The target is a site-specific integrase from Bacillaceae, possibly a single domain of it.

Target sequence: MLLSEALENYQSDKMLEGYSLQTLKAYTVQYNLLVKHFPQEVKLEEIEHRDLKAYLVKDSERLKPASLGYRIHFVKSLFKWANDEGFIKNNPARKPKEPKTSIRI

Starting nanobody, numbered sequentially along the chain: QVQLQESGGGLVQAGGSLRLSCAASGTIFRNAPMGWYRQAPGKEREFVATILGLSITFYADSVKGRFTISRDNAKNTVYLQMNSLKPEDTAVYYCAVEGLVSLDSDDEYDYWGQGTQVTVSS

The predicted pose of the binder on its target:
């Protein structure tokens, strides 16, 4: 499954879990930021822990802690979903290097 | 830059139907949230419907079962099929593309159309 193709399946499942329109809109923003960072044809299984770390670190100094925390939360949610659904064998978001209070995965 | 062109508004009898269209020009992600809002005279603008991607839809309670939002990504167009129209549906209807993100920051940008008048007479 391509990263660029994952959103609708992810959001359909989250909608069934009772996620609000506002949450799903915010997730669309976070997803589009993620897609912009990677090559257009990247597959979910090709994304490794270090790639996600580079993505999150890229803007870490310019973002407020809450904004960065939300971005981290979305990345963790997406790849846990992909792993739980069997689209990927290993969850690349599980082993981040944790900064103090601002970045936690 | 995104520009939105609404069409399909007009005068219709209660119980009638209209189909609104909103054509977007410029670069839009295929999954960008697109939706419809409306504003009646003397009231605040209110949510009508949103589509995420091609099939994930949300509706205001007041329009559920009567209105259907749909999207044609090949034409960059979102539609609002309005059936069983009531006088209370009279408003200016606005198309929106929400949650676009700038390249240099996480600032969100929303784009709005000029609006199209829908008038439902009894």
């Amino acid at each position: 499954m391509l990263l660029s193709e994952a959103l609708e399946n992810y959001q359909s499942d989250k909608m069934l879990e009772g996620y609000s329109l506002q949450t799903l809109k915010a997730y669309t923003v976070q997803y589009n930021l993620l897609v912009k960072h990677f090559p257009q044809e990247v597959k979910l299984e090709e994304i490794e822990h270090r790639d996600l770390k580079a993505y999150l670190v890229k803007d870490s100094e310019r973002l407020k802690p809450a904004s960065l925390g939300y971005r981290i939360h979305f990345v963790k949610s997406l790849f846990k979903w992909a792993n739980d659904e069997g689209f990927i064998k290993n969850n690349p978001a599980r082993k981040p290097k944790e900064p103090k209070t601002s970045i936690r995965i | 830059q995104v520009q939105l062109q609404e069409s399909g508004g007009g005068l219709v009898q209660a119980g009638g139907s209209l189909r609104l269209s909103c054509a977007a020009s410029g670069t839009i992600f295929r999954n960008a949230p697109m939706g419809w809002y409306r504003q009646a005279p003397g009231k605040e603008r209110e949510f009508v419907a949103t589509i995420l991607g091609l099939s994930i839809t949300f509706y205001a309670d007041s329009v559920k079962g009567r209105f259907t939002i749909s999207r044609d990504n090949a034409k960059n167009t979102v539609y609002l099929q309005m059936n069983s129209l009531k006088p209370e549906d009279t408003a200016v209807y606005y198309c929106a593309v929400e949650g676009l993100v700038s390249l240099d920051s996480d600032d969100e940008y929303d784009y709005w159309g000029q609006g199209t008048q829908v008038t439902v007479s009894s």

All structures and binding outcomes described here are computed predictions, not measurements.

The first round changes the binder's Leu54 to Ile, in CDR2, and the variant ranks about the same as the starting design. Both residues hydrogen-bond to the target's Glu8 through the backbone, which probably explains why the branching of the side chain matters little. The starting design remains the running best.

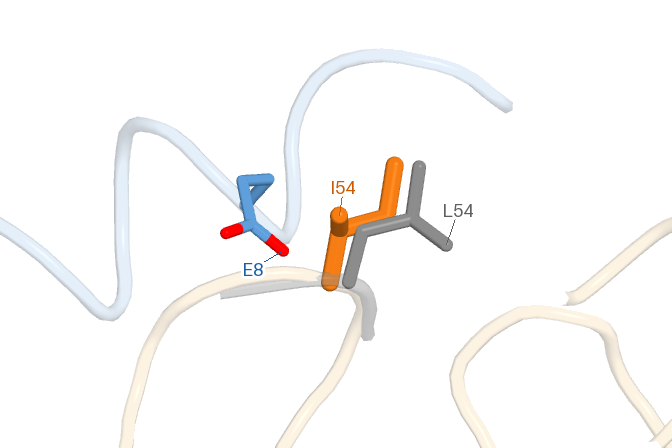
Leu54 to Ile beside the target's Glu8, with the old side chain in gray, the new one in orange and target residues in blue. Only one of the repeated predictions is pictured each time, with dashes for its possible hydrogen bonds; the text goes by what most predictions agree on, which may be fewer bonds.

Round two changes Phe58 to Pro, also in CDR2, and is predicted to weaken binding greatly. The phenyl ring lies against a hydrophobic patch made of the target's Met15, Leu21 and Leu24, whereas the variant has no reliable docked position. Proline probably cannot cover that patch, and it may also distort the backbone. Phe58 stays.

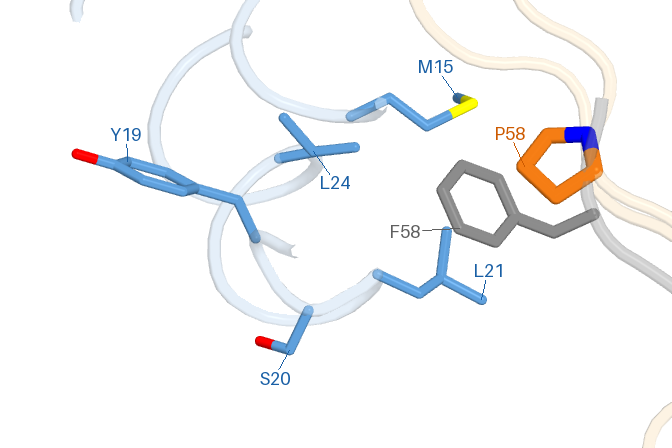
Phe58 to Pro, with the target's Met15, Leu21 and Leu24.

Round three combines Asn31 to Ser, Ile56 to Tyr and Gly99 to Arg, one in each CDR, and the ranking barely moves. Ser31 keeps a hydrogen bond to the target's Asn32 while trading contact with Leu7 for Tyr31. Tyr56 shifts from the target's Glu8 and Gln11 to Ser12 and Met15, hydrogen-bonding to the serine, and Arg99 lies against its Ala26 and Val29. The binder's Arg30 gains a salt bridge to Glu8, but its Leu54 and Ser55 lose their hydrogen bonds there. Gains and losses may cancel, and the edits are not kept.

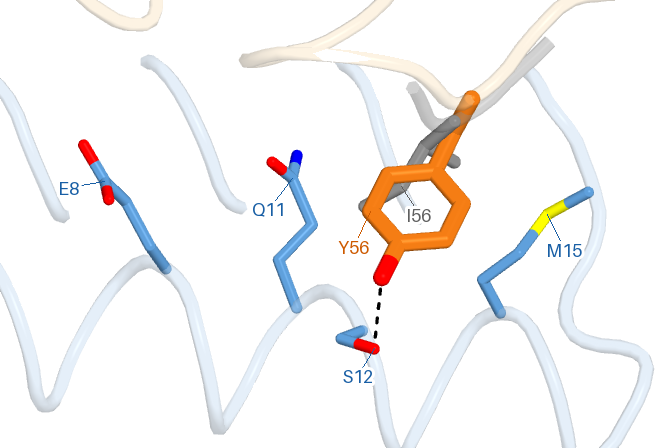
Ile56 to Tyr, with the target's Glu8, Gln11, Ser12 and Met15.

With Pro33 to Gln, Thr50 to Gln and Ser105 to Tyr, round four ranks far worse. In the running best, Pro33 of CDR1 rests on the target's Lys25 and Thr28, Thr50 of CDR2 touches its Leu21, and Ser105 of CDR3 has no lasting contact. The variant cannot be placed with confidence. Long polar side chains may suit the surface around Leu21 poorly, but no single edit can be blamed, and all are dropped.

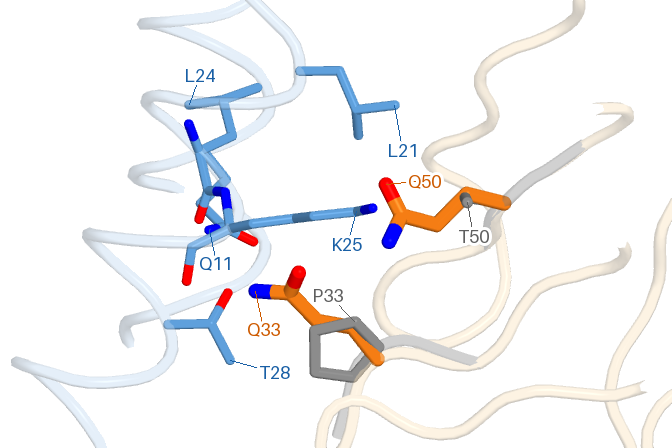
Pro33 to Gln and Thr50 to Gln, laid onto the earlier pose, with the target's Leu21, Lys25 and Thr28.

Round five changes Leu52 to Thr in CDR2, and predicted binding falls sharply. Leucine meets the target's Leu21 and Leu24, while threonine leaves the docking uncertain. A shorter, more polar side chain presumably fails to fill this hydrophobic space, so Leu52 is retained.

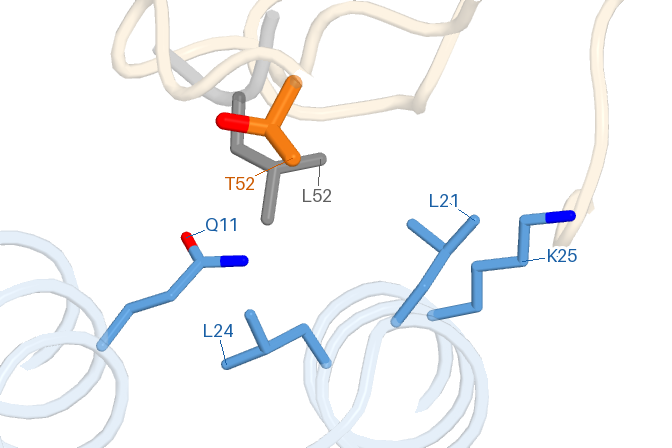
Leu52 to Thr, with the target's Leu21 and Leu24.

Round six brings Phe29 to Thr and Arg30 to Leu in CDR1, with Ser102 to Gly in CDR3, and the design ranks better. Thr29 only grazes the target's Asn32, on which the phenylalanine rested. Leu30 makes a backbone hydrogen bond to Asn32, where arginine had no stable contact, and the binder's Val101 now reaches it too. Gly102 preserves the backbone hydrogen bond to the target's Lys36. The loops may settle more comfortably around Asn32, though the gain belongs to the set as a whole. All three edits enter the running best.

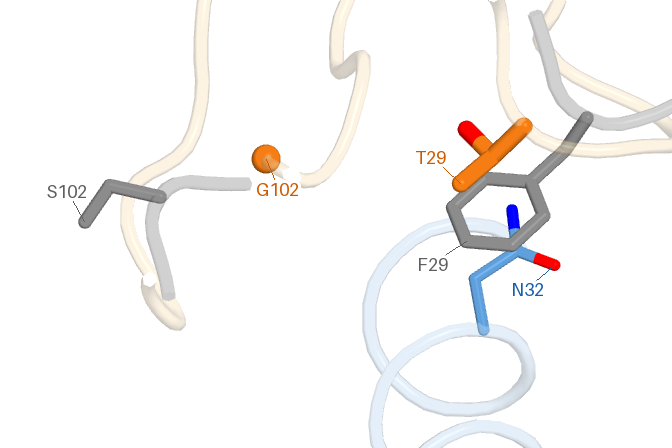
Ser102 to Gly and Phe29 to Thr, with the target's Asn32.

Round seven trims Val101 to Ala in CDR3 and is predicted to weaken binding. Valine sits against the target's Val29, Asn32, Leu33 and Lys36, but alanine merely brushes Val29. The binder's Leu30 and Gly102 also lose their backbone hydrogen bonds, and new bonds elsewhere evidently do not compensate. Valine's branched side chain seems to seat the loop on the helix, and it stays.

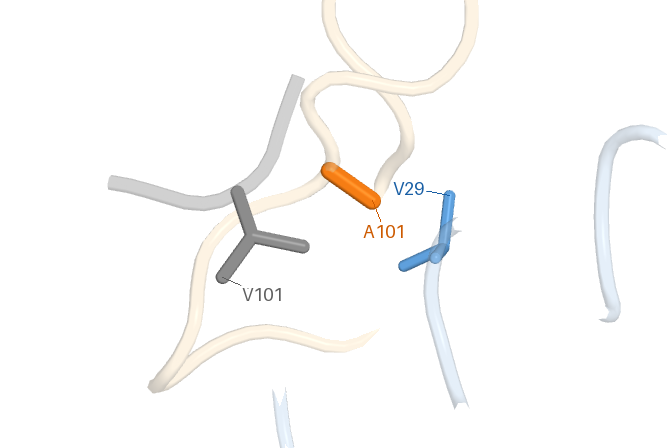
Val101 to Ala near the target's Val29, with the old binder laid onto the new pose.

Thr29 to Ser, Asp106 to Glu and Glu108 to Asp make up round eight, which ranks worse. Ser29 gains a hydrogen bond to the target's Asn32. In CDR3, Asp108 still touches the target's Val29, while Glu106 moves its salt bridge from the target's Lys36 to Lys58 and remains near the like-charged Asp59. The binder's Leu30 and Ser105 lose backbone hydrogen bonds to Asn32 and Lys36, respectively. Side-chain length may matter even when charge is conserved, but the edits cannot be judged separately. None is kept.

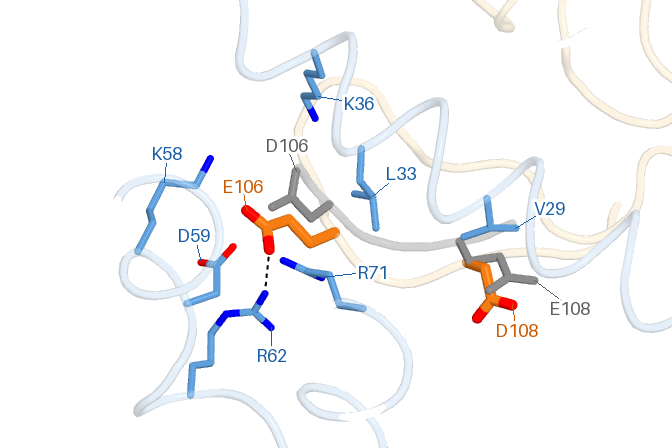
Asp106 to Glu and Glu108 to Asp, with the target's Val29, Leu33, Lys36, Lys58 and Asp59.

Round nine, Leu30 to Gln, leaves predicted binding essentially unchanged. The backbone hydrogen bond to the target's Asn32 disappears, and glutamine finds no steady partner. That bond therefore appears dispensable. The running best keeps Leu30.

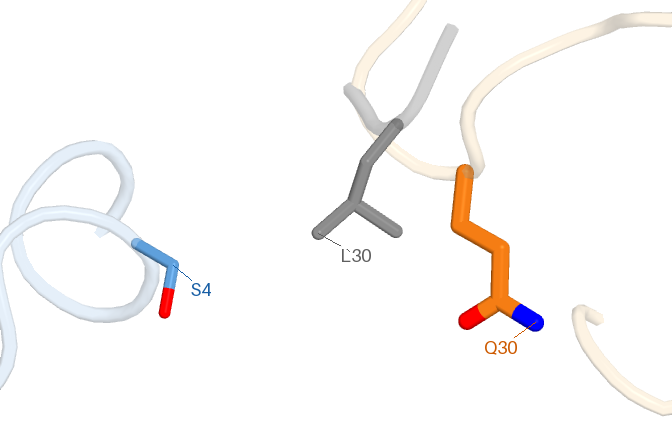
Leu30 to Gln, with the target's Ser4.

In round ten, Asp106 to Leu ranks worse. Aspartate touches the target's Leu33 and forms a salt bridge with Lys36, whereas leucine contacts Leu63 instead. The binder's Val101 also comes away from the target's Asn32 and Leu33. The edit removes a possible repulsion from the target's Asp59, but the salt bridge seems to be worth more, perhaps because it holds CDR3 in place. Asp106 stays.

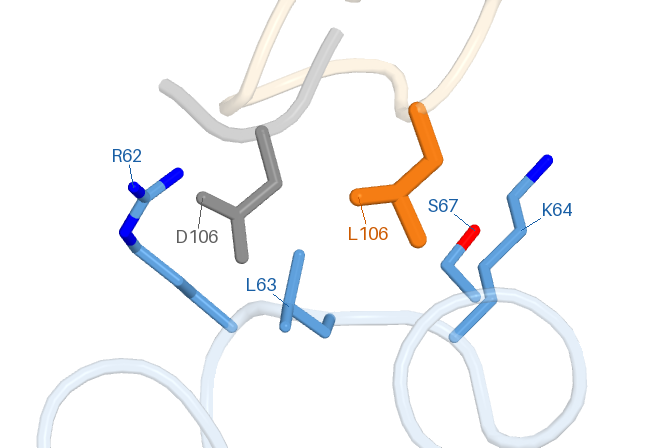
Asp106 to Leu near the target's Arg62, Leu63, Lys64 and Ser67, with the old binder laid onto the new pose.

Round eleven tries Leu30 to Trp, and the variant ranks level with the running best. The large ring scarcely reaches the target's Ser4. The backbone bond from position 30 to the target's Asn32 is lost, while the binder's Asn31 gains a hydrogen bond to it. Together with the glutamine result, this suggests a peripheral, tolerant position. Leu30 remains.

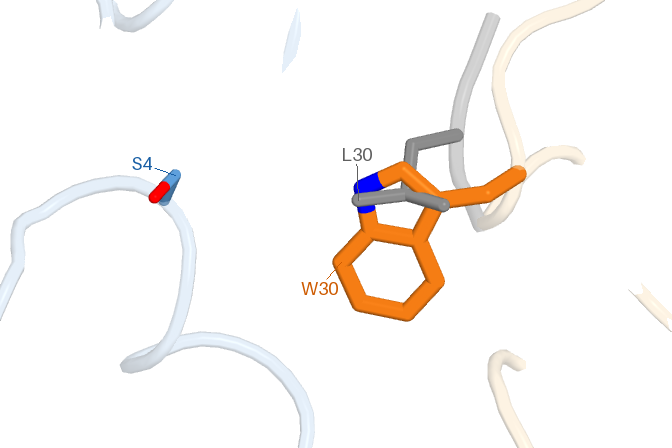
Leu30 to Trp, with the target's Ser4.

Round twelve joins Ile56 to Thr, Phe58 to Tyr and Glu98 to Tyr, and is predicted to weaken binding severely. No dependable complex emerges. The edits shorten a side chain lying on the target's Glu8, Gln11 and Ser12, add a hydroxyl at the hydrophobic patch, and remove the acid in CDR3 that pairs with the target's Lys25. Any of these could be costly, and the set is discarded.

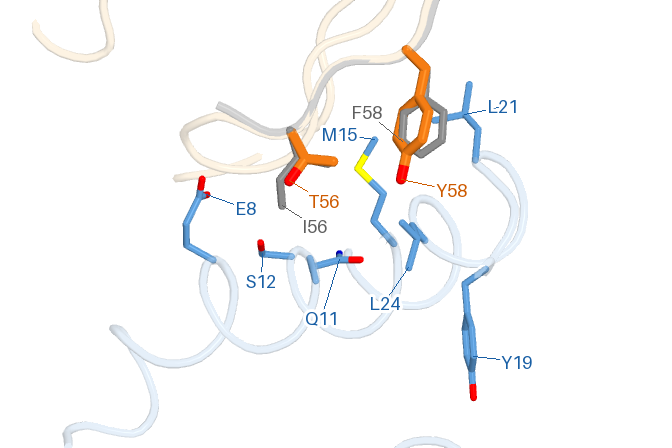
Phe58 to Tyr and Ile56 to Thr, laid onto the earlier pose, with the target's Glu8, Gln11, Ser12, Met15, Leu21 and Leu24.

Phe58 to Leu, alone in round thirteen, ranks far worse. Although leucine is hydrophobic, the variant has no convincing position on the target. As with proline, the likely problem is the loss of a broad, flat ring that spans the target's Met15, Leu21 and Leu24. Phe58 is kept.

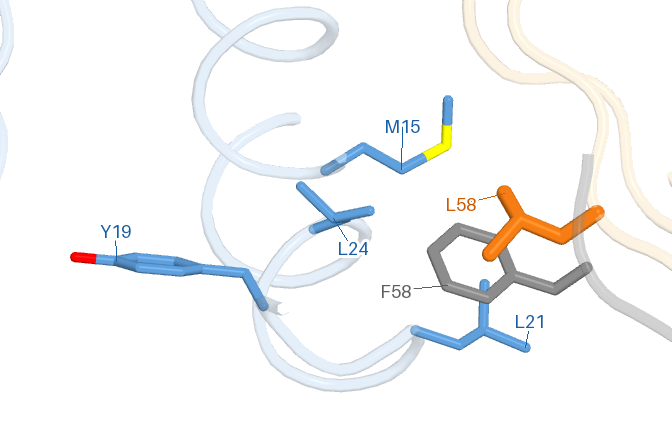
Phe58 to Leu, with the target's Met15, Tyr19, Leu21 and Leu24.

Round fourteen combines Gly53 to Asp, Ser55 to Tyr and Asp106 to Glu, and predicted binding drops steeply. Gly53 of CDR2 lies just within reach of the target's Glu8, so aspartate there could bring like charges together. Ser55 hydrogen-bonds to Glu8 through both backbone and side chain, an arrangement tyrosine may not fit. Glu106 lengthens the acid that pairs with the target's Lys36. With no trustworthy docked structure, these remain possibilities, and the edits are dropped.

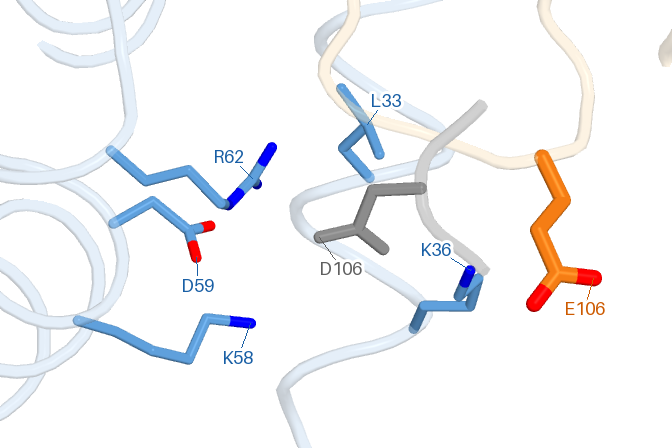
Asp106 to Glu, laid onto the earlier pose, with the target's Leu33, Lys36, Lys58, Asp59 and Arg62.

Round fifteen changes Pro33 to Tyr and ranks far better. Proline touches only the target's Lys25 and Thr28, while tyrosine lies across Leu21, Leu24 and Lys25 and hydrogen-bonds to Gln11. Its neighbors adjust: the binder's Leu52 gives up the target's Leu21 and Leu24 for Leu7, and Asn31 gains contact with the target's Tyr31 and a backbone bond to Asn32, which Leu30 releases. Tyrosine probably suits the site because its ring covers nonpolar surface while its hydroxyl can reach a polar partner. Tyr33 joins the running best.

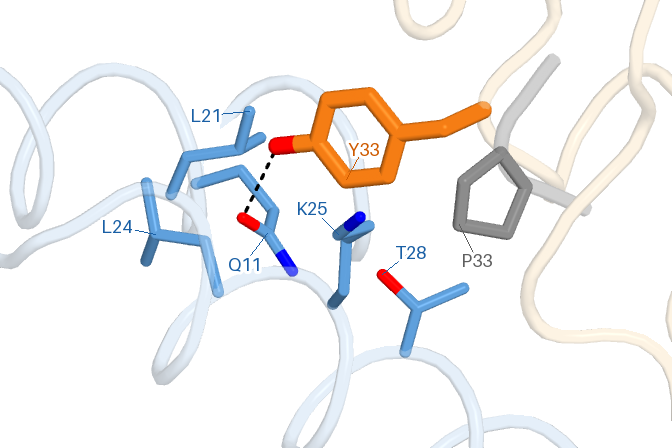
Pro33 to Tyr, with the target's Gln11, Leu21, Leu24, Lys25 and Thr28.

In round sixteen, Tyr33 to Glu is predicted to weaken binding greatly, and the docking becomes unreliable. Glutamate might in principle pair with the target's Lys25, but it replaces the ring with a charge beside Leu21 and Leu24. The site appears to prefer nonpolar cover, which even proline partly supplies. Tyr33 stays.

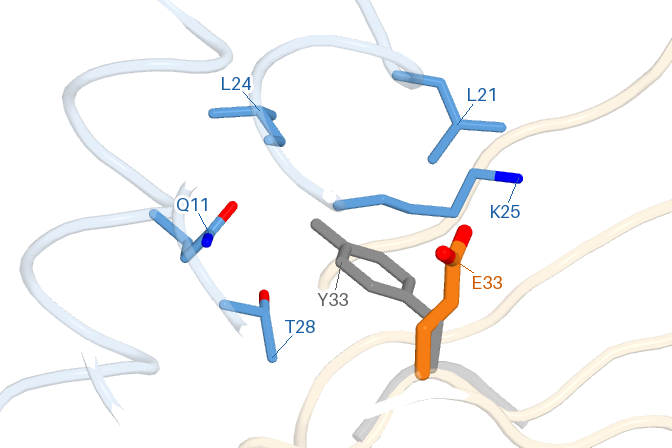
Tyr33 to Glu, laid onto the earlier pose, with the target's Gln11, Leu21, Leu24 and Lys25.

Round seventeen, Ile56 to Leu, is predicted to strengthen binding. Leucine keeps contact with the target's Gln11 and Ser12, and a backbone hydrogen bond to Glu8 replaces the earlier packing there. The binder's Tyr33 also reaches the target's Thr28. Moving the branch farther from the backbone may let CDR2 lie closer to the helix. The edit is kept.

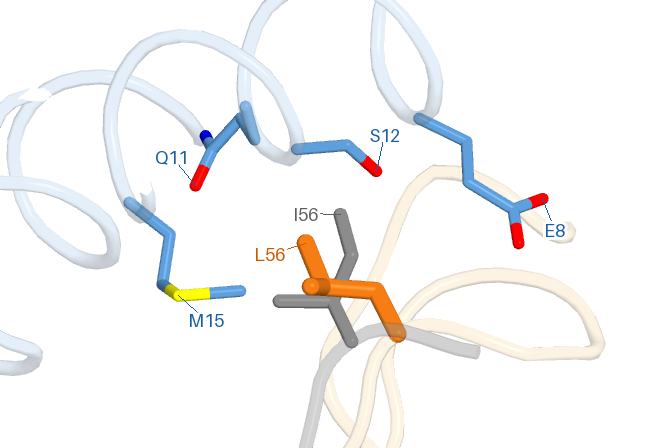
Ile56 to Leu, with the target's Glu8, Gln11, Ser12 and Met15.

The best design overall carries Phe29 to Thr, Arg30 to Leu, Pro33 to Tyr, Ile56 to Leu and Ser102 to Gly. It ranks far better than the start, and its interface is predicted with confidence.

Final sequence: QVQLQESGGGLVQAGGSLRLSCAASGTITLNAYMGWYRQAPGKEREFVATILGLSLTFYADSVKGRFTISRDNAKNTVYLQMNSLKPEDTAVYYCAVEGLVGLDSDDEYDYWGQGTQVTVSS

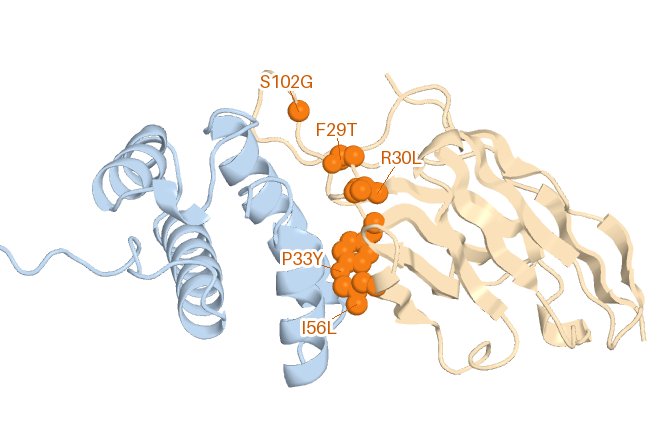
The whole final complex, with the target in pale blue, the binder in pale orange and the side chains that differ from the start as orange spheres.

Against this target, the predictions favor aromatic cover of the helical patch formed by Met15, Leu21 and Leu24. The binder supplies it with Phe58 and Tyr33, which also hydrogen-bonds to the target's Gln11. Leucines at binder positions 52 and 56 add nonpolar contact nearby, and Phe47 and Thr50 touch the target's Leu21.

Polar contacts surround this core. The target's Glu8 takes hydrogen bonds from the backbone of binder residues 54 to 56 and from the Ser55 side chain, while its Lys25 pairs with the binder's Glu98 and Tyr37. Farther along, the predictions favor valine at binder position 101, against the target's Val29, Asn32 and Leu33, and aspartate at 106, which in the final design pairs with the target's Lys36, Arg62 and Arg71.

The predictions disfavor replacing the ring at binder position 58 with leucine or proline, an acid at 33, smaller side chains at 52 or 101, and a nonpolar residue at 106. Position 30 tolerates very different side chains, and position 54 accepts either leucine or isoleucine.